# A nanobody against the McjB C-terminal domain

The target is a microcin J25-processing protein McjB C-terminal domain-containing protein from Gammaproteobacteria.

Target sequence: MINEEWFSELETVLFVLEGCQVDCDGMTYLVSHLLKQANVEHCCMFGYVTEKSSGDVVTPHCWITLPGDYIVDLRLRMWLGDFDHIPHGVFKSSCTPDIVYEGKGLRDSNLDVDTLDMMSDGRLSHVKVPSLFY

Starting nanobody, numbered sequentially rather than by an antibody scheme: QVQLQESGGGLVQPGGSLRLSCAASGSIFSIGLMGWYRQVPGKERELVATISRSGYTKFADSARGRFTISRGNAKNTVYLQMNNLKPEDTAVYYCWSLEFGGGIRQTWGQGTQVTVSS

Predicted complex (target, then binder):
């Protein structure tokens, strides 16, 4: 069972990657690599995001889904603005009903660990996903 | 969409030096990484060195201390300075680039021969 504390801890460690010069797809592959290292079930997604209140659509967009209806997205505010009502980090999709994610799963990127480290300017080695188990 | 053109290969004696250049052209705005791989006939391509847009570098163990990599982002050109060359450095050297933003895409150059022999 994954609790809310684990998702908060995950968000904290993933913020180490915020400064990377990657767009949503690069960020998705960096985070996916870290989750795979920790044996955390997830899906990389490709599609679009709609803000219902404004009608604004961000496309194309990439993100991660986690168990429990959680989403990882560190790049949506780049397009919709840096506002509190635009989600950022690790969040439960039911807590942001105005923001609708629609997409399909991506296949693995085949990027090796050295390439991923280069994409993060060496930040990748400083991130440890919290353990799901004792 | 991205094209890579290598230059600077050739024949050199052991202990000599060569400088390889690679110029990127075409739709180059999303190139984040550039670098060099090399291939000996009958073997797989292997990493030699890479460099990010910000100047962060990584080298294969065999190249560390002997090779340096630099990047002219305004020209989208990458250089590999190879010093103290050894016969085992003989290979075809390929320029490589990685785009990201709207999809991950690799591009390879045609290759330039480096031969180290007396």
């Amino acid at each position: 069972m994954i609790n809310e504390e684990w998702f908060s801890e995950l968000e904290t460690v993933l913020f180490v990657l915020e400064g990377c010069q990657v767009d949503c797809d690069g960020m998705t592959y960096l985070v996916s690599h870290l989750l795979k290292q920790a044996n955390v079930e997830h899906c990389c997604m490709f599609g679009y995001v709609t803000e219902k209140s404004s009608g604004d659509v961000v496309t194309p967009h990439c993100w991660i889904t986690l168990p429990g209806d959680y989403i990882v997205d560190l790049r949506l505010r780049m397009w919709l603005g840096d506002f509190d009502h635009i989600p950022h980090g690790v969040f439960k999709s039911s807590c942001t009903p105005d923001i609708v994610y629609e997409g399909k799963g991506l296949r693995d990127s085949n990027l090796d660990v050295d390439t991923l480290d280069m994409m993060s300017d060496g930040r990748l080695s400083h991130v440890k996903v919290p353990s799901l188990f004792y | 969409q991205v094209q890579l053109q290598e230059s600077g290969g050739g024949l050199v004696q052991p202990g000599g030096s060569l400088r390889l250049s690679c110029a990127a052209s075409g739709s180059i705005f999303s190139i984040g990484l550039m670098g060099w791989y090399r291939q000996v006939p009958g073997k797989e391509r292997e990493l030699v060195a890479t460099i990010s847009r910000s100047g962060y570098t990584k080298f294969a163990d065999s190249a560390r201390g002997r090779f340096t990599i630099s990047r002219g982002n305004a020209k989208n050109t990458v250089y590999l300075q190879m010093n103290n060359l050894k016969p085992e450095d003989t290979a075809v050297y390929y320029c490589w680039s990685l785009e990201f933003g709207g999809g991950i895409r690799q591009t390879w150059g045609q290759g330039t021969q480096v031969t180290v022999s007396s």

Nothing here is measured: the structures are computed, and each effect on binding is a prediction drawn from the modelled interface.

## Trial 1: I51V + S54E + F100W

Q: What happens with I51V + S54E + F100W, which shorten one CDR2 side chain, make another acidic and enlarge a CDR3 ring?

A: Together they are expected to hurt binding. Neither the starting design nor this variant settles reliably on the target, so there are no trustworthy contacts to explain why.

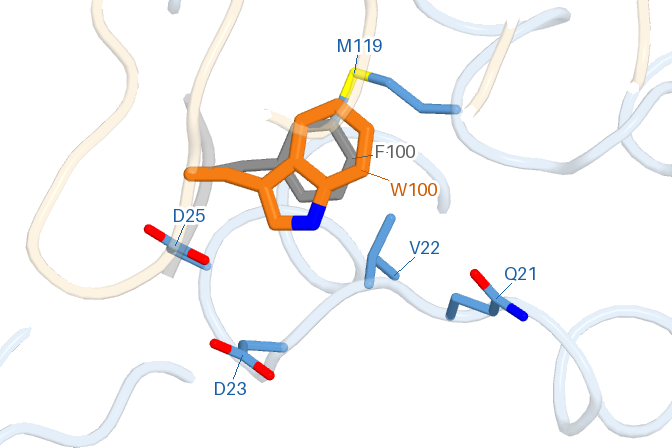
F100W near target Gln21, Val22, Asp23, Asp25 and Met119, with the old side chain in gray, the new one in orange and target residues in blue. Here and below, any dashes link polar atoms that lie close in one sampled model; the text counts only contacts that most of the models share.

## Trial 2: S52A + F100R + G101L

Q: How does the starting design respond to S52A + F100R + G101L?

A: Expect these swaps to hurt. CDR2 loses a hydroxyl, while CDR3 trades a ring for a positive charge and a flexible glycine for leucine. With the binder's placement still uncertain, no swap can be singled out.

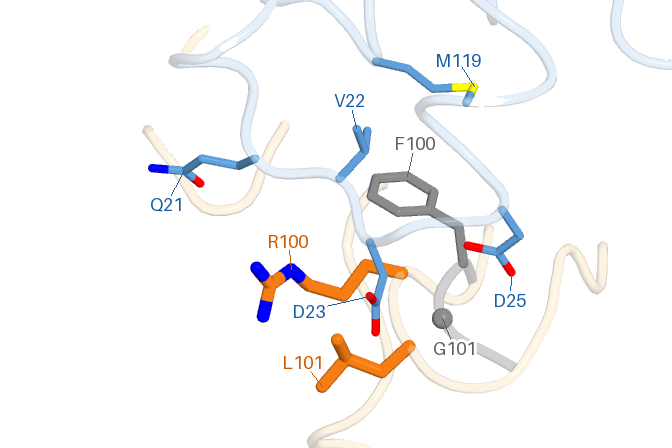
F100R and G101L with target Gln21, Val22, Asp23, Asp25 and Met119.

## Trial 3: Y56V

Q: What does Y56V, a small branched side chain in place of a CDR2 ring, do?

A: It is expected to hurt. Valine has less surface and reach than tyrosine, which may matter, though neither version has dependable contacts.

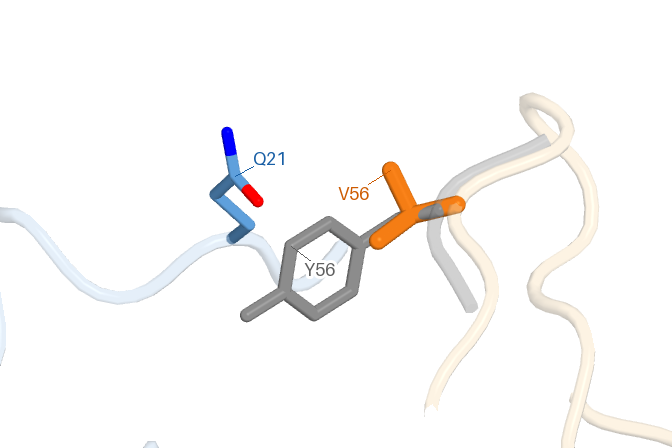
Y56V near target Gln21, with the old binder laid onto the new pose.

## Trial 4: S54Y

Q: And S54Y, which adds a ring to CDR2?

A: This swap is also expected to hurt. The loop may accommodate bulk poorly here, but the binding arrangement is too uncertain to show that.

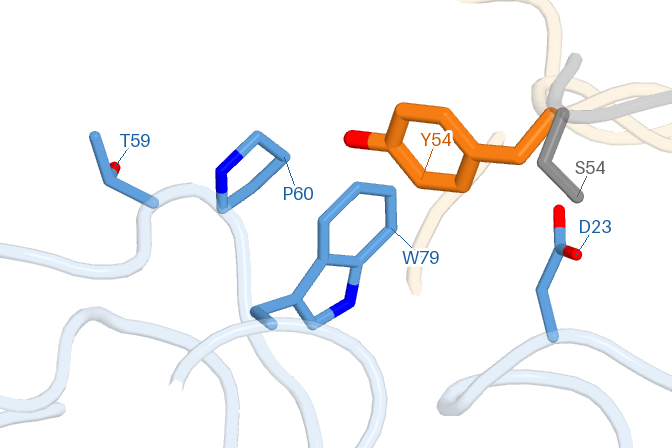
S54Y near target Asp23, Thr59, Pro60 and Trp79, with the old binder laid onto the new pose.

## Trial 5: T50I

Q: How does T50I, at the beginning of CDR2, fare?

A: The prediction is that it hurts. Isoleucine keeps threonine's branching and replaces its hydroxyl with hydrocarbon. No clear docking position emerges, leaving the cause open.

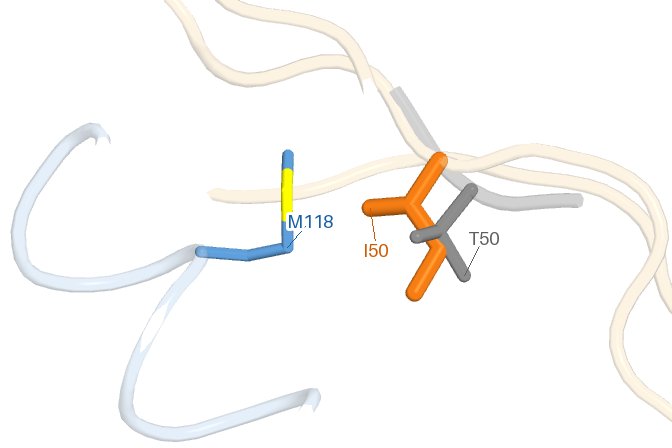
T50I beside target Met118.

## Trial 6: S54R + Y56R + K58Y

Q: What if S54R + Y56R + K58Y rearrange the charges and rings of CDR2?

A: The combination is expected to hurt. Arginine can pair with acidic residues, of which the target has many, yet the extra positive charge produces no credible complex.

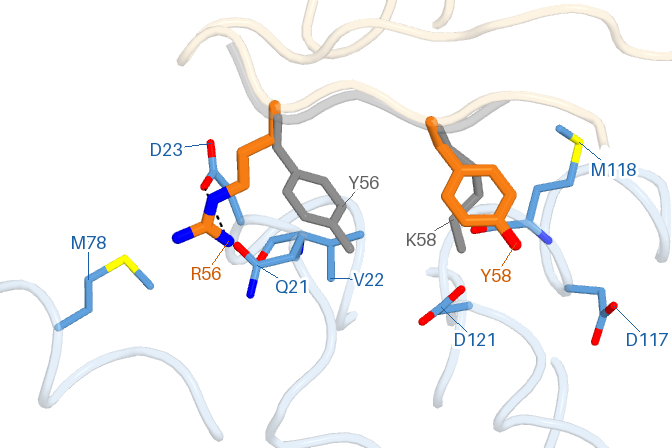
Y56R and K58Y near target Gln21, Val22, Asp23, Met78, Asp117, Met118 and Asp121, with the old binder laid onto the new pose.

## Trial 7: S52A + Y56T + G103K

Q: What follows from S52A + Y56T + G103K, which trim CDR2 and add a lysine to CDR3?

A: These, too, are expected to hurt. The binder again has no well-defined position, so the cost cannot be traced to any contact.

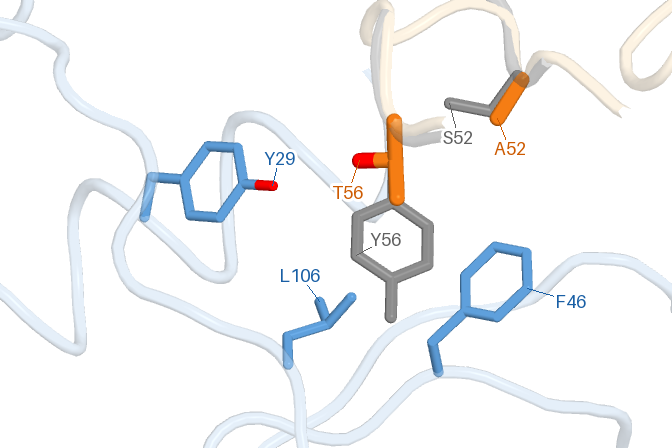
Y56T and S52A near target Tyr29, Phe46 and Leu106, with the old binder laid onto the new pose.

## Trial 8: Y56R

Q: What does Y56R do on its own?

A: Even alone, it is expected to hurt, and the pose stays unresolved. Every design so far that replaces the binder's Tyr56 has fallen behind, suggesting that neither a small side chain nor a long charged one stands in for the ring.

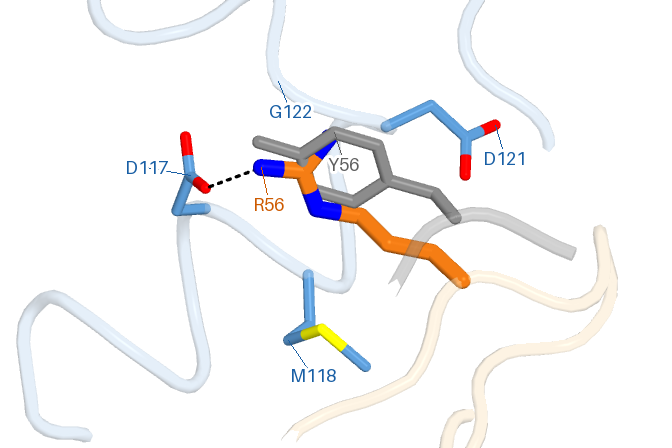
Y56R with target Asp117, Met118, Asp121 and Gly122.

## Trial 9: S54G

Q: What happens when S54G removes a CDR2 side chain altogether?

A: The swap is expected to help, and this becomes the best design so far. The binder now takes up a definite position, with its Gly54 just grazing target Gln21 and Asp121.

So light a touch is unlikely to explain the gain. Glycine may instead let the loop turn or approach more closely, which would fit the setbacks with tyrosine here and, in combinations, glutamate and arginine. Gly54 is carried forward.

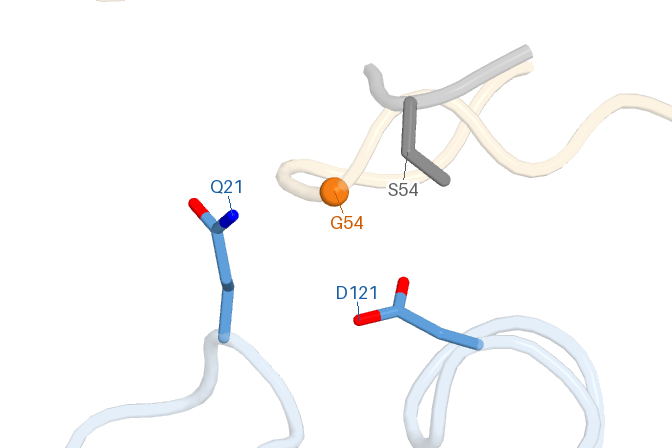
S54G with target Gln21 and Asp121.

## Trial 10: S30H

Q: With Gly54 in place, what does S30H do in CDR1?

A: It is expected to hurt. The binder's Ser30 hydrogen-bonds to target Asp23, whereas the histidine variant cannot be placed reliably. Histidine can also donate a hydrogen bond, but its ring may be too bulky for this spot.

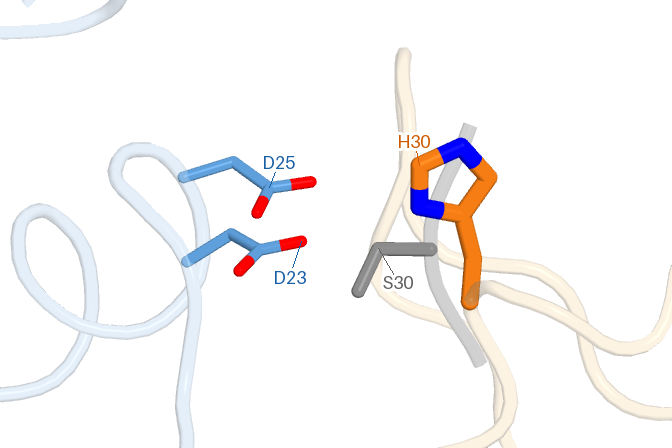
S30H with target Asp23 and Asp25.

## Trial 11: L33I

Q: How about L33I, which exchanges a CDR1 leucine for its isomer?

A: This is expected to hurt badly. The binder's Leu33 rests against Met118 and Met119 on a target helix, and with isoleucine the complex becomes uncertain. Both side chains are equally large and greasy, but isoleucine branches nearer the backbone, so shape is the likely issue.

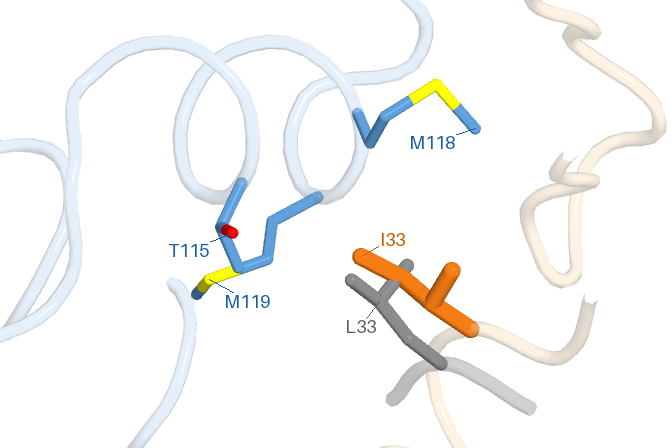
L33I with target Thr115, Met118 and Met119.

## Trial 12: Y56L

Q: What comes of Y56L, a nonpolar replacement for the CDR2 tyrosine?

A: Expect it to hurt a great deal. The binder's Tyr56 lies against target Met118, Asp121 and Gly122, while the leucine variant has no settled pose. A flat ring can cover both a methionine and the exposed backbone around a glycine. That may be why valine, arginine and leucine all fall short.

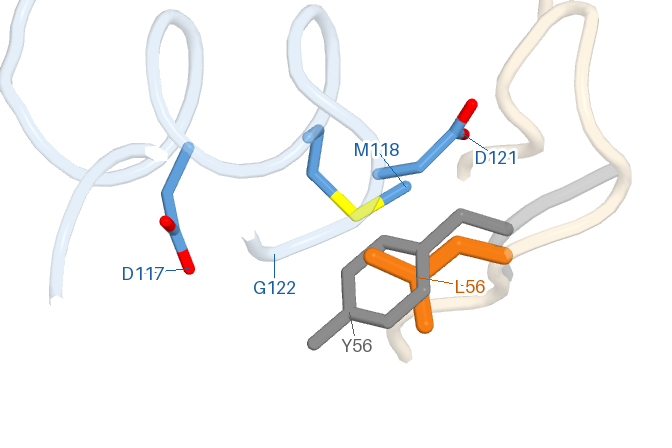
Y56L with target Asp117, Met118, Asp121 and Gly122.

## Trial 13: R53S + G101R + I104F

Q: What is the effect of R53S + G101R + I104F, spread across CDR2 and CDR3?

A: The set is expected to hurt severely. Beforehand, the binder's Arg53 leans on target Gln21 and forms a salt bridge with Asp23. Its Gly101 backbone hydrogen-bonds to target Asp25, and its Ile104 meets target Tyr29, Ser109 and Leu111.

Afterward, no dependable arrangement remains. Serine cannot make the salt bridge, and the larger CDR3 residues may crowd the interface, but their shares cannot be separated.

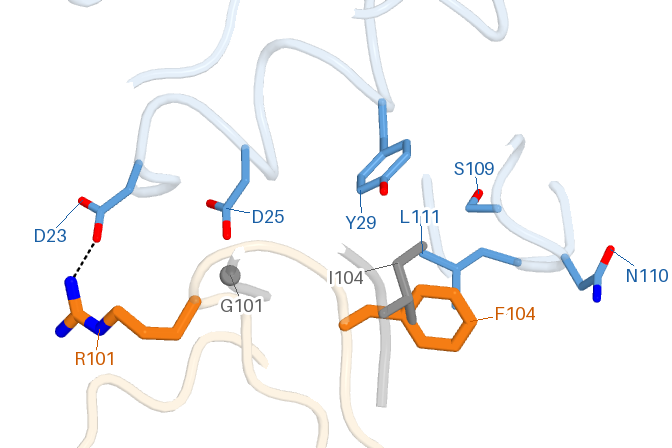
I104F and G101R with target Asp23, Asp25, Tyr29, Ser109, Asn110 and Leu111.

## Trial 14: L33W + T57D + L98F

Q: What do two rings and an acid, L33W + T57D + L98F, bring?

A: They are expected to hurt heavily. In the best design so far, the binder's Leu33 covers target Met118 and Met119, its Thr57 brushes Met118, and its Leu98 contacts Leu111. The variant loses that defined pose. The rings might overfill the nonpolar patch, or the acidic target might repel the aspartate.

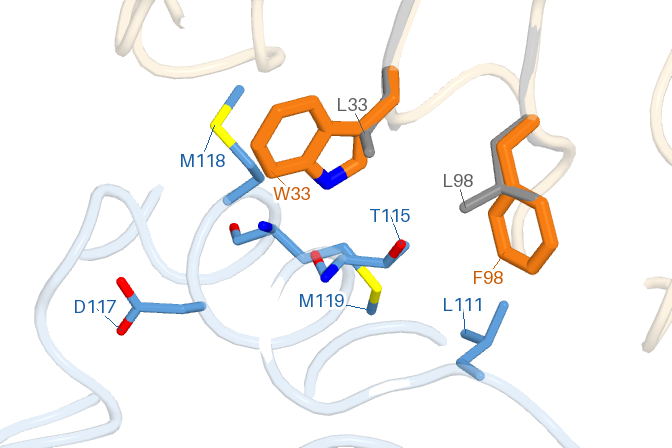
L33W and L98F near target Leu111, Thr115, Asp117, Met118 and Met119, with the variant laid onto the earlier design's pose.

## Trial 15: G101V

Q: How does G101V, alone in CDR3, turn out?

A: Valine is expected to hurt. The binder's Gly101 makes a backbone hydrogen bond to target Asp25, and the variant's placement is doubtful. The variants with leucine or arginine here also fell behind, so the loop may need glycine's flexibility or small size.

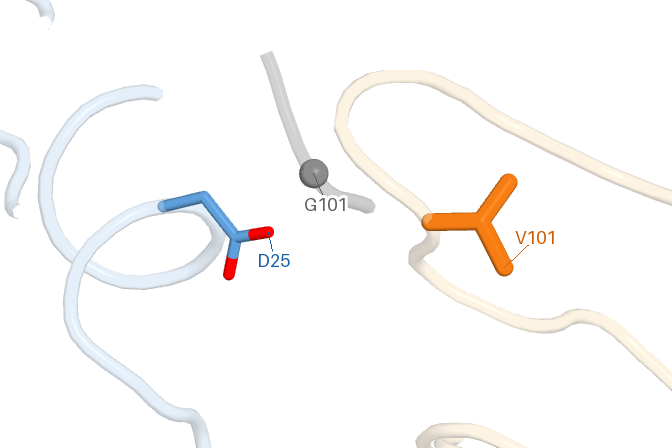
G101V beside target Asp25.

## Trial 16: G32Y + F100M + I104P

Q: What happens when G32Y + F100M + I104P add a ring to CDR1 and reshape CDR3?

A: Together they are expected to help greatly, giving a new best design so far. The binder's Gly32 had no consistent contact. Tyr32 now nestles against target Val22, Asp25, Gly26 and Met119, and hydrogen-bonds to Asp25 and the backbone of Asp23.

The binder's Phe100 touched target Asp25, Gly26, Tyr29 and Met119. Met100 gives up Gly26, keeps the others and adds Leu111. Pro104 retains Ile104's contacts with target Ser109 and Leu111 but not with Tyr29.

Tyrosine's ring and hydroxyl suit this partly greasy, partly polar site. Flexible methionine may make room for it, and proline may stiffen CDR3. No swap is tested alone, so the credit is shared, and all are carried forward.

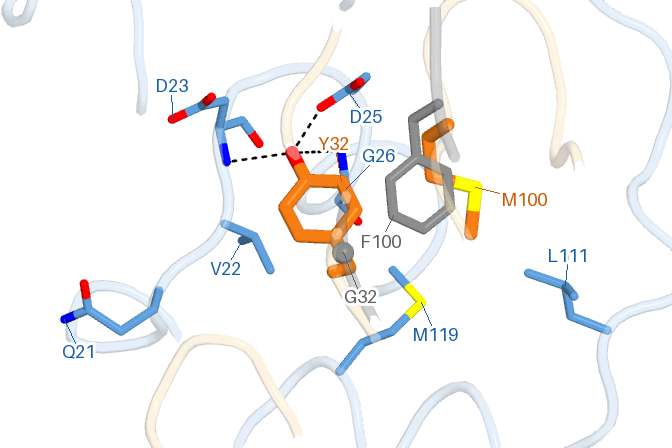
F100M and G32Y with target Gln21, Val22, Asp23, Asp25, Gly26, Leu111 and Met119.

## Trial 17: F29Y

Q: What does F29Y, which adds a hydroxyl to a CDR1 ring, do?

A: It is expected to help, and the swap is kept. The binder's Phe29 only skimmed target Asp25 and Pro60, and its replacement has no lasting contact. Elsewhere, the binder loses the Ser30 hydrogen bond to target Asp23, along with Met100's packing and Gly101's backbone hydrogen bond to Asp25. The contacts do not explain the gain.

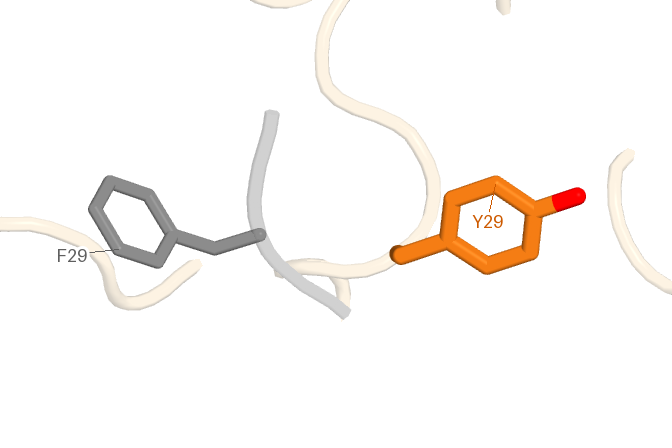
F29Y with the old binder laid onto the new pose and no target residue close enough to draw.

## What the target wants from a binder

The best design overall carries F29Y + G32Y + S54G + F100M + I104P. Its interface is confidently modelled, and it is predicted to bind far better than the start.

Final nanobody: QVQLQESGGGLVQPGGSLRLSCAASGSIYSIYLMGWYRQVPGKERELVATISRGGYTKFADSARGRFTISRGNAKNTVYLQMNNLKPEDTAVYYCWSLEMGGGPRQTWGQGTQVTVSS

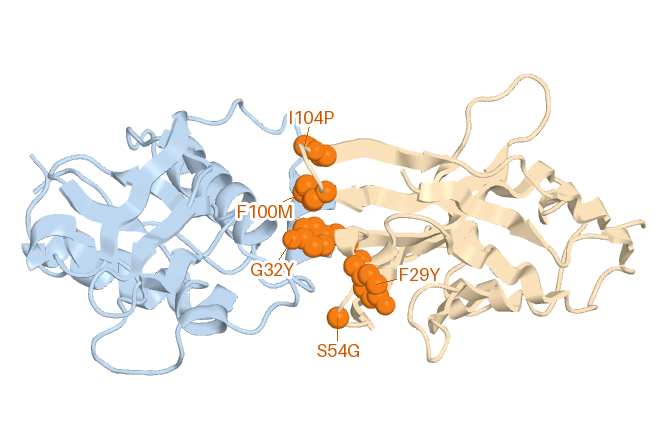
The whole final complex, with the target in pale blue, the binder in pale orange and side chains that differ from the start as orange spheres.

The predictions favor well-fitted nonpolar side chains over the target's Leu111, Met118 and Met119. The binder's Leu33 covers both methionines, Leu98 meets Leu111 and Met119, and Met100 spans target Tyr29 and Met119. Pro104 extends this surface to target Ser109 and Leu111.

They also favor tyrosines at binder positions 32 and 56. Tyr32 sits against target Val22, Gly26 and Met119, hydrogen-bonding to Asp25 and the backbones of Asp23 and Gly26. Tyr56 covers target Met118, Asp121 and Gly122.

The target's acids find well-placed polar partners. The binder's Arg53 pairs with Asp23 while resting on Gln21, and its Ser52 hydrogen-bonds to Asp121. Both Ser52 and Lys58 also contact target Met118. Glycine is favored at binder positions 54 and 101, and tyrosine at 29 for reasons that remain unclear.

The predictions argue against replacing the binder's Tyr56 or Leu33, even with another nonpolar residue, against bulk at 54 or 101, and against histidine at 30 or isoleucine at 50. Extra positive charge does not help in any variant that adds it, so fit appears to matter more here than overall charge.